# Fitting a nanobody to the surface of EthD

An aspartate projects from a helix of our target, the ethyl tert-butyl ether degradation protein EthD from the Terrabacteria group. It directly follows a leucine, so a binder meets charge and nonpolar surface side by side.

Target sequence: MYRLTVLYPPPVDPDHFRTYYEEKHLPLARRLPNLRAMTYSLAVTGLARESPYFAIWAADFESAEVMQEALDSAVGRQLTADVPNYATGGALILHYPLHND

Starting nanobody: QVQLQESGGGLVQAGGSLRLSCAASGTIIELSNMGWYRQAPGKQREWVAGIFILGETKYADFVKGRFTISRDNAKNTVFLQMNSLKPEDTAVYYCNRFVRGTREGDGPWGKGTQVTVSS

Backbone model:
Amino acid sequence: MYRLTVLYPPPVDPDHFRTYYEEKHLPLARRLPNLRAMTYSLAVTGLARESPYFAIWAADFESAEVMQEALDSAVGRQLTADVPNYATGGALILHYPLHND
Amino acid sequence: QVQLQESGGGLVQAGGSLRLSCAASGTIIELSNMGWYRQAPGKQREWVAGIFILGETKYADFVKGRFTISRDNAKNTVFLQMNSLKPEDTAVYYCNRFVRGTREGDGPWGKGTQVTVSS
Repeated sequence: MYRLTVLYPPPVDPDHFRTYYEEKHLPLARRLPNLRAMTYSLAVTGLARESPYFAIWAADFESAEVMQEALDSAVGRQLTADVPNYATGGALILHYPLHND
Repeated sequence: QVQLQESGGGLVQAGGSLRLSCAASGTIIELSNMGWYRQAPGKQREWVAGIFILGETKYADFVKGRFTISRDNAKNTVFLQMNSLKPEDTAVYYCNRFVRGTREGDGPWGKGTQVTVSS
């Protein structure tokens, strides 16, 4: 399994982020080809200190190549272009293999 | 909306070097295949180099090791380092995103940046 993670720093307008993200962005994200799992939170908190992130999103794919094909798809390209419509604080993009335990 | 702004072109002697920049807004270049293209007068726009989502780079055969594509994801910017320039490299250079299989640019085109190589 291979995970794509997006961490969102606080946006200028958190209410717009929440509304736009859930109503516009996430319905599109659910259509990514070959998506194995998708999770998100708009309520990220720090355990011992304030979180530098407002929101987190993660998607799992069978492999890095499958993730790349998904991002290169029509849906993936729409998602990439849509991020600036709500993520005014930017986005930190991480991808990594998952190991079984 | 996606906007692409090319810069760094100019007049240079054959054998010289230039570094082109492509600043993107309205998209995240880290999540896209990004490419450089060029168009000489009276010719079709042609793919020069690409950097893929996972960081692999590929080059058109005519580049022959003279150019290097790179990106700075934090600045949302793509670069083309051009060395050992030849008069036949004279063209307007554009950046765009592309689909891996076709190499055709499919976002909006910027104004480009003129590269002129004199003998």

Every structure and outcome here comes from computation, with nothing measured at the bench. Numbering is sequential along each chain, and residues belong to the nanobody unless labelled as the target's.

Initially, Ile28, Glu30 and Leu31 of CDR1 cover target Leu71, Thr80, Val83 and Ile93, while Asn33 hydrogen-bonds to that aspartate, target Asp72. CDR2 lies against the same helix, and CDR3 reaches target Arg77. Each mutant is made from and compared with the reference, the best design so far.

## 1. Gly101His/Asp106Ala

Predicted affinity is higher with these CDR3 mutations. Gly101 had no stable partner, whereas His101 rests against target Glu69 and hydrogen-bonds to it. Ala106 gives up a salt bridge to target Arg77, but Arg100 gains one to target Glu69, and Arg97 eases away from the like charge of target Arg77. These gains may outweigh the lost bridge. The mutant becomes the reference.

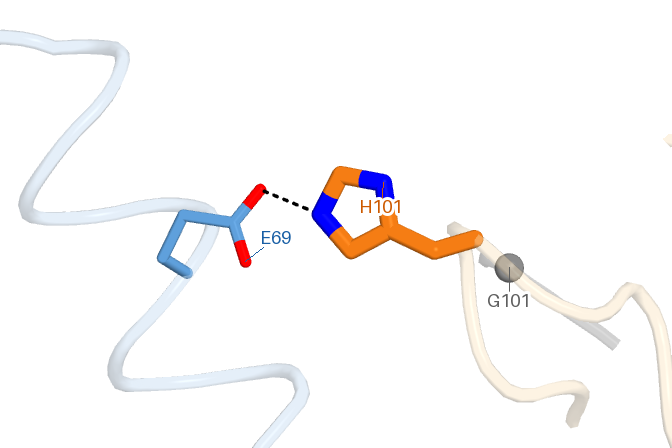
Gly101His beside target Glu69, with the old side chain gray, the new one orange and target residues blue. The close-ups each come from a single predicted structure, whose polar contacts are dashed; some don't hold up in repeat predictions, and the text doesn't count them.

## 2. Gly26Thr/Leu54Arg/Arg97Trp

This mutant badly underperforms in silico and has no reliable pose. In the reference, Gly26 and Arg97 only graze the target, while Leu54 sits against target Ala64 and Gln68. Putting a charge there may spoil the packing, though any of the three could be responsible.

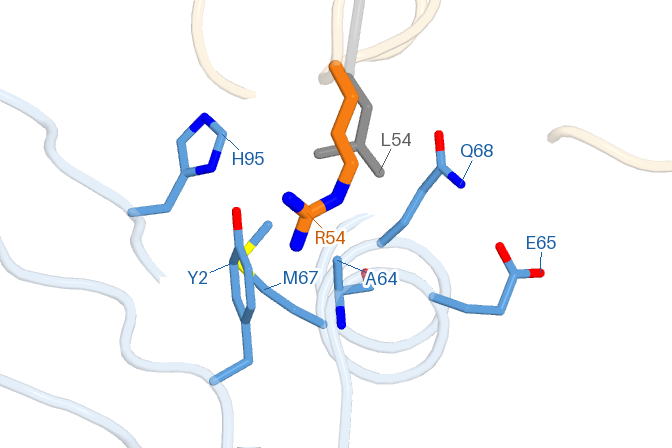
Leu54Arg superimposed on the reference pose, near target Ala64, Glu65 and Gln68.

## 3. Asn33Asp/Ile53Val

The pair is predicted to impair binding severely. No dependable complex emerges, so we reason from the old contacts. Asp33 would face the like charge of target Asp72, and the shorter Val53 would offer less surface to target Gln68 and Leu71.

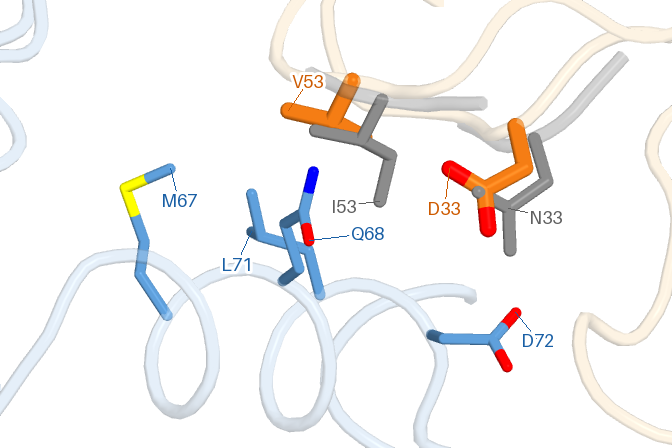
Asn33Asp and Ile53Val with target Gln68, Leu71 and Asp72.

## 4. Gly26Arg/Leu54Phe

Predicted affinity is far lower, and the pose is uncertain. A rigid ring may not fit where Leu54 meets target Ala64 and Gln68. However, mutant 2 also replaces Gly26, so CDR1 may instead need glycine's backbone freedom.

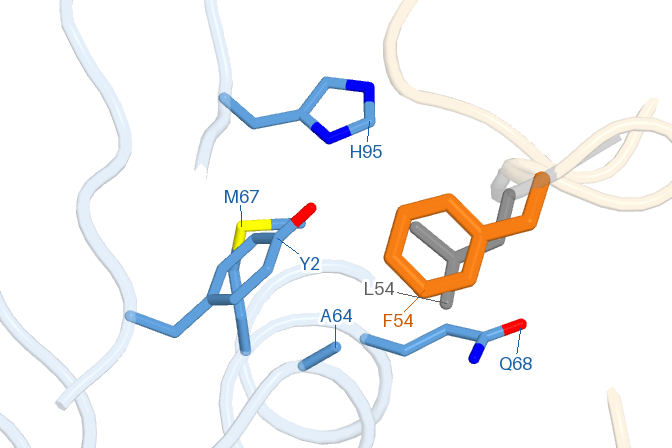
Leu54Phe among target Ala64, Met67, Gln68 and His95.

## 5. Ser32Gln/Arg97Tyr

Together these are predicted to be neutral, and the reference stays. Two glancing contacts become fuller, Gln32 against target Thr80 and Tyr97 against target Arg77. Ala106 also settles against that arginine, but Thr27 leaves target Ala81, so gains and losses may cancel.

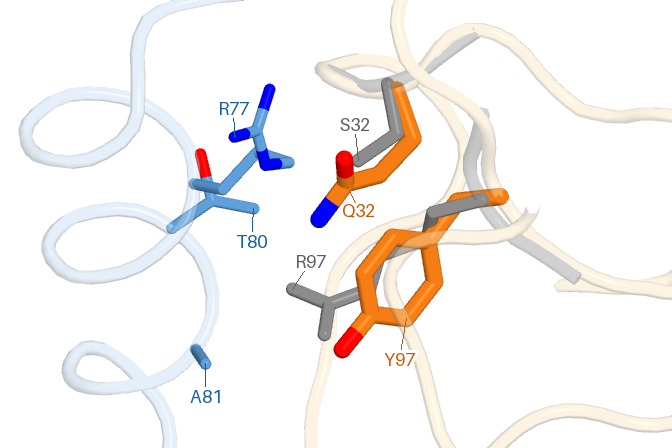
Ser32Gln and Arg97Tyr with target Arg77, Thr80 and Ala81.

## 6. Thr27Tyr/Val99Pro

This combination is predicted to be strongly deleterious. The contacts hardly explain why: Tyr27 meets target Ala81 as threonine did, and Pro99, like valine, only brushes the target. Proline might distort the CDR3 backbone.

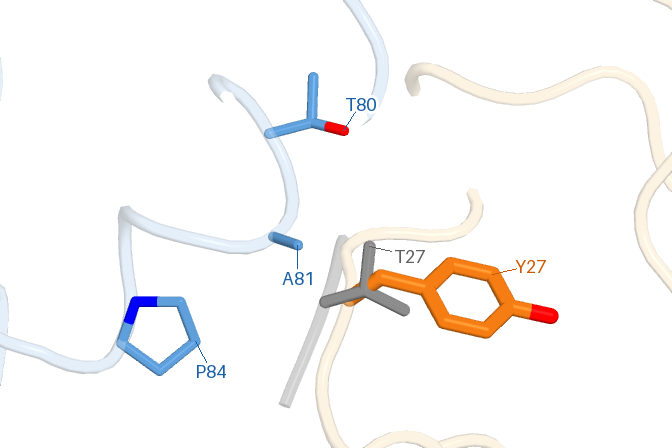
Thr27Tyr near target Thr80, Ala81 and Pro84.

## 7. Ile28Asn/Glu30Asp/Phe98Pro

Predicted affinity falls sharply, with no trustworthy placement of the nanobody. Ile28 and Glu30 previously covered target Val83 and Ile93, and shorter polar side chains probably suit that nonpolar patch poorly. Pro98 may also disturb CDR3.

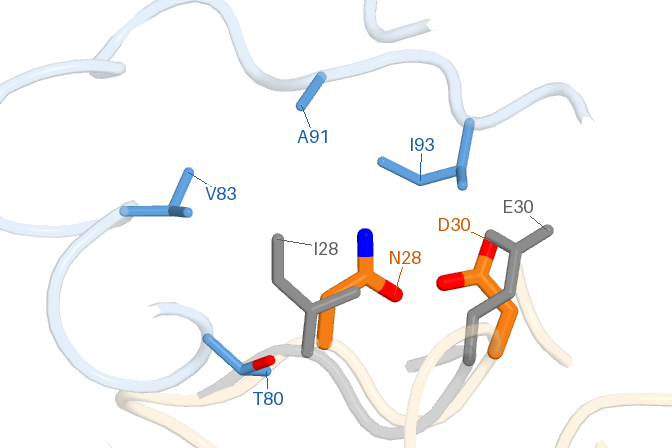
Ile28Asn and Glu30Asp superimposed on the reference pose, near target Val83 and Ile93.

## 8. Asn33Ser/Phe52Leu/Arg100Lys

This mutant outperforms the reference in silico by a wide margin and replaces it. Ser33 keeps a hydrogen bond to target Asp72 and adds one involving the backbone. Leu52 lies against target Gln68, which phenylalanine only skimmed. Ile53 and Leu54 gain backbone hydrogen bonds to that glutamine, and Ile53 now reaches target Asp72.

Lys100 loses all of arginine's steady contacts, including salt bridges to target Glu65 and Glu69. Smaller residues at 33 and 52 may seat the loops closer to the helix and more than repay that loss, but no mutation can be credited alone.

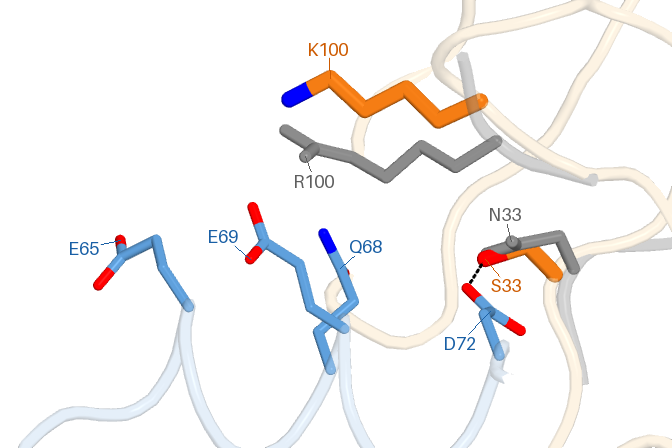
Asn33Ser and Arg100Lys with target Glu65, Gln68, Glu69 and Asp72.

## 9. Glu30Asn/Ser33Arg/Phe98Leu

These mutations are predicted to impair binding greatly, and the pose is unresolved. Arginine complements target Asp72 in charge but may be too long for the space where Ser33 bonds. Asn30 could also lose the contact with target Ile93.

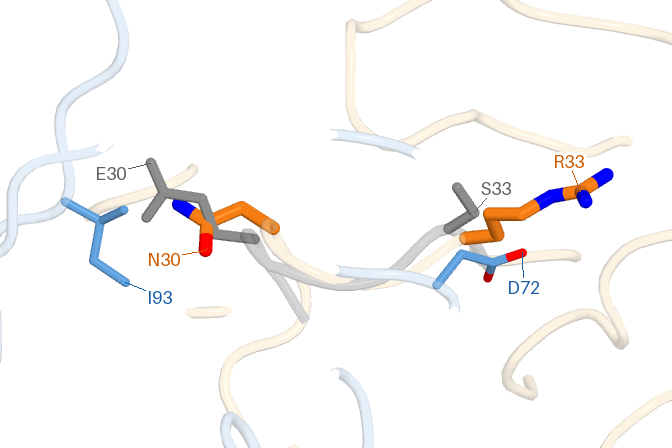
Ser33Arg and Glu30Asn with target Asp72 and Ile93.

## 10. Gly26Pro/Leu31Tyr/Ser33Gly

Predicted affinity is much lower, and no convincing complex forms. Tyrosine may crowd the place Leu31 fills among target Leu71, Thr80 and Ile93. Gly33 has no hydroxyl for target Asp72, and Pro26 may constrain CDR1.

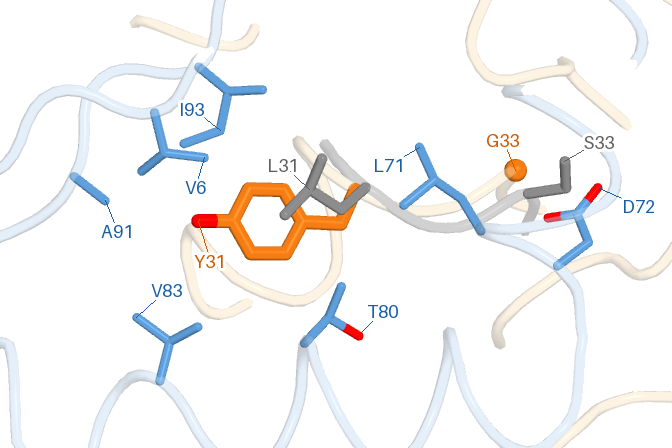
Leu31Tyr and Ser33Gly with target Leu71, Asp72, Thr80 and Ile93.

## 11. Ser32Arg

This single mutation is predicted to be highly deleterious. Serine made little contact, whereas Arg32 hydrogen-bonds to target Thr80 and lies against the positively charged target Arg77. Meanwhile Thr27, Leu31 and Ala106 lose their packing against target Ala81, Leu71 and Arg77, respectively. The long side chain apparently gains contacts at the expense of the surrounding fit.

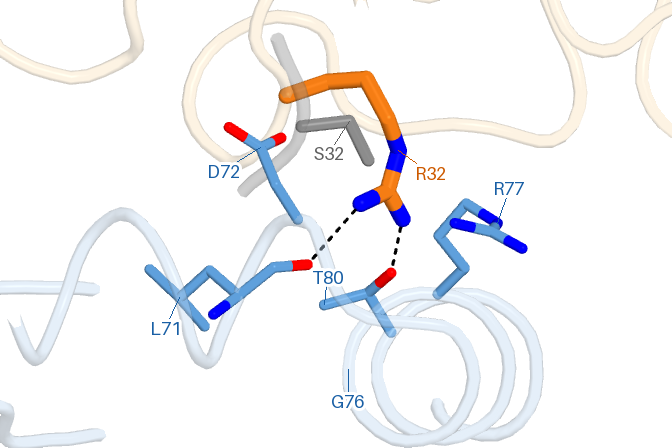
Ser32Arg near target Leu71, Arg77 and Thr80.

## 12. Arg97Tyr

On its own, Arg97Tyr is predicted to be beneficial, and it is carried forward. Arg97 had been pressing against target Arg77, and tyrosine keeps the contact without the like charge, probably relieving repulsion. Mutant 5 may have been neutral because Arg97 then scarcely reached the target, or because Gln32 offset the gain.

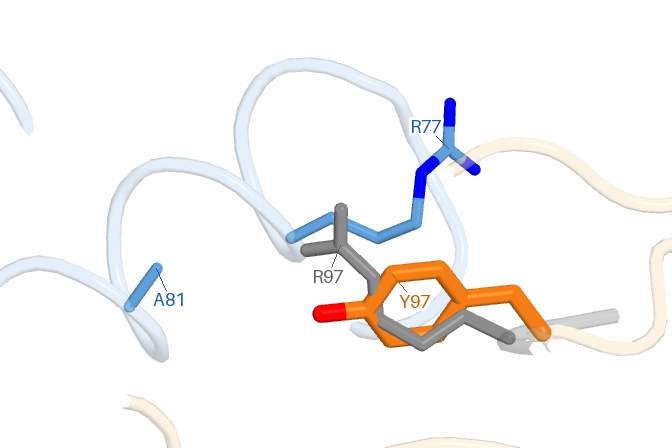
Arg97Tyr beside target Arg77 and Ala81.

## 13. Thr27Tyr/Leu52Arg/Leu54Asn

The mutant greatly underperforms the new reference in silico. Tyr27 adds contact with target Thr80, and Arg52 trades packing against target Gln68 for salt bridges to target Glu65 and Glu69. Asn54 loses leucine's contact with target Ala64, and Ile53 leaves target Asp72. As in mutant 8, close packing seems to matter more than pairing with these glutamates.

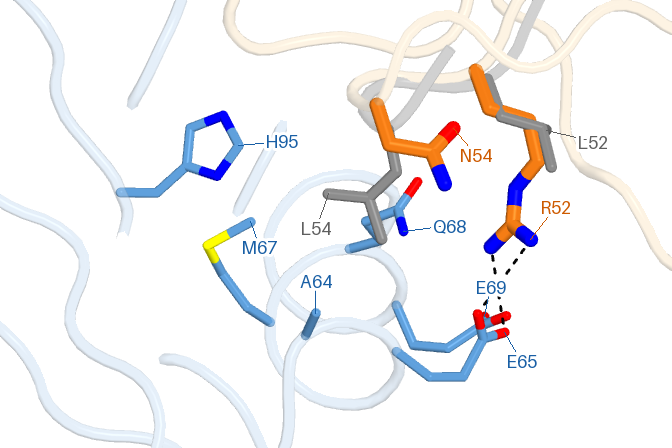
Leu52Arg and Leu54Asn with target Ala64, Glu65, Gln68 and Glu69.

## 14. Gly26Tyr/Glu30Gln/Ile53Gln

Predicted affinity drops steeply. Tyr26 reaches target Pro84, but Gln30 lets go of target Ile93. Gln53 hydrogen-bonds to target Gln68 and Asp72 while abandoning target Leu71, and both flanking leucines lose contacts. Polar bonds may be poor compensation for CDR2's nonpolar packing.

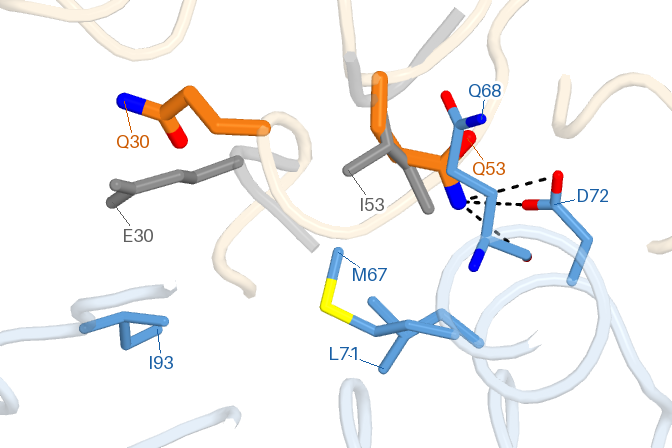
Ile53Gln and Glu30Gln with target Gln68, Leu71, Asp72 and Ile93.

## 15. Ile28Ser/Leu31Val/Ser33Asn

This set is predicted to impair binding heavily. Ser28 loses isoleucine's contact with target Val83, although Val31 keeps leucine's partners. Asn33 still bonds to target Asp72 but lacks serine's backbone bond, and Ile53 withdraws from that aspartate. Positions 28 and 33 are the likelier causes.

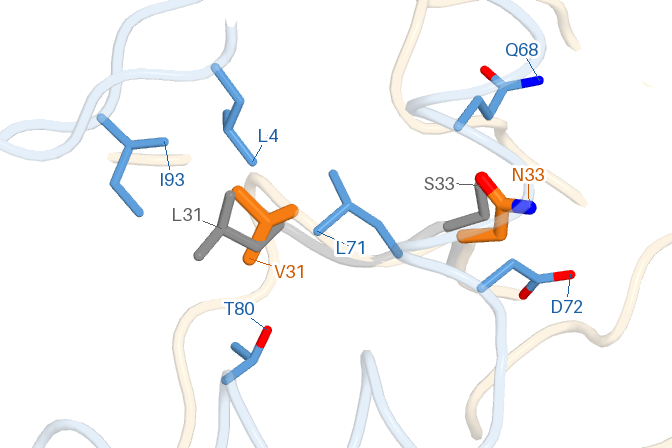
Leu31Val and Ser33Asn with target Leu71, Asp72, Thr80 and Ile93.

## 16. Ile53Tyr

Predicted affinity is far lower with Ile53Tyr. The new residue retains target Gln68 and Leu71 and reaches target Met67 and His95, but loses target Asp72. Isoleucine's compact shape appears to fit this helix better than a ring with longer reach.

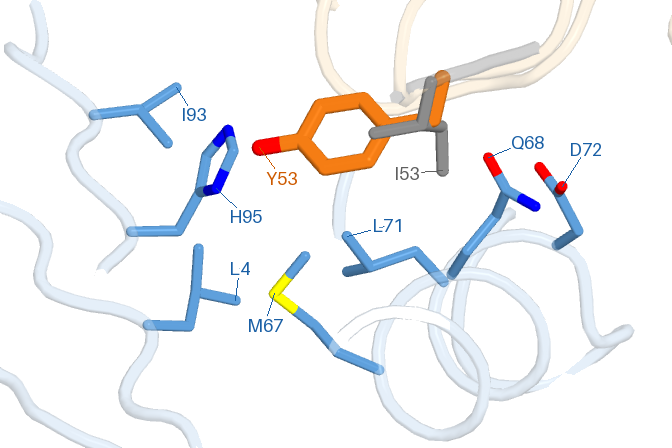
Ile53Tyr among target Met67, Gln68, Leu71, Asp72 and His95.

## 17. Leu31Met

Leu31Met is predicted to be neutral and is not kept. Methionine holds target Thr80 and Ile93 while losing target Leu71, suggesting that a flexible nonpolar chain of similar size is tolerated.

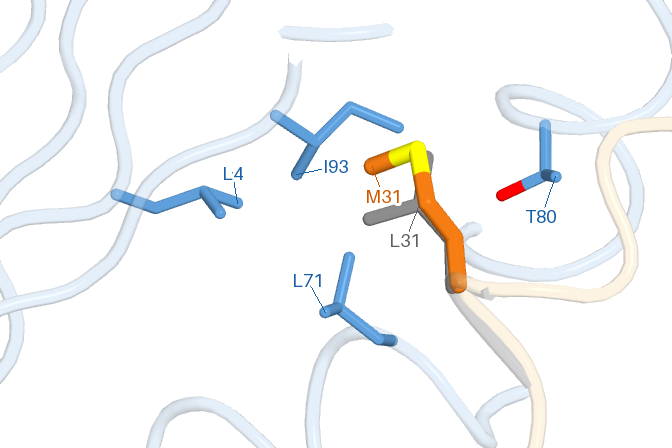
Leu31Met with target Leu4, Leu71, Thr80 and Ile93.

## What EthD wants from a binder

The best design is mutant 12, which carries Asn33Ser/Phe52Leu/Arg97Tyr/Arg100Lys/Gly101His/Asp106Ala. Its predicted affinity is far above the starting nanobody's, and its interface is modelled with confidence.

Final sequence: QVQLQESGGGLVQAGGSLRLSCAASGTIIELSSMGWYRQAPGKQREWVAGILILGETKYADFVKGRFTISRDNAKNTVFLQMNSLKPEDTAVYYCNYFVKHTREGAGPWGKGTQVTVSS

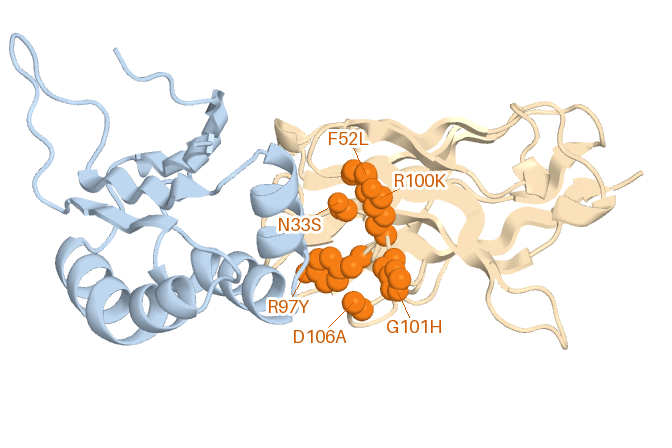
The final complex, with the target pale blue, the nanobody pale orange and side chains that differ from the start as orange spheres.

The predictions favor an interface carried by medium-sized aliphatic side chains. In CDR1, Ile28 and Leu31, helped by Thr27 and Glu30, cover target Leu71, Thr80, Ala81, Val83 and Ile93. In CDR2, Leu52, Ile53 and Leu54 follow the helix around target Gln68, secured by backbone hydrogen bonds. A small hydrogen-bonding residue is favored at 33, facing target Asp72, and an uncharged aromatic at 97, against target Arg77.

They argue most directly against arginine at 32 and tyrosine at 53. Less certainly, because the mutations came in groups, they disfavor replacing Gly26, putting proline in CDR3, making 28, 53 or 54 polar, charging 33, and sacrificing packing for salt bridges to the target's glutamates.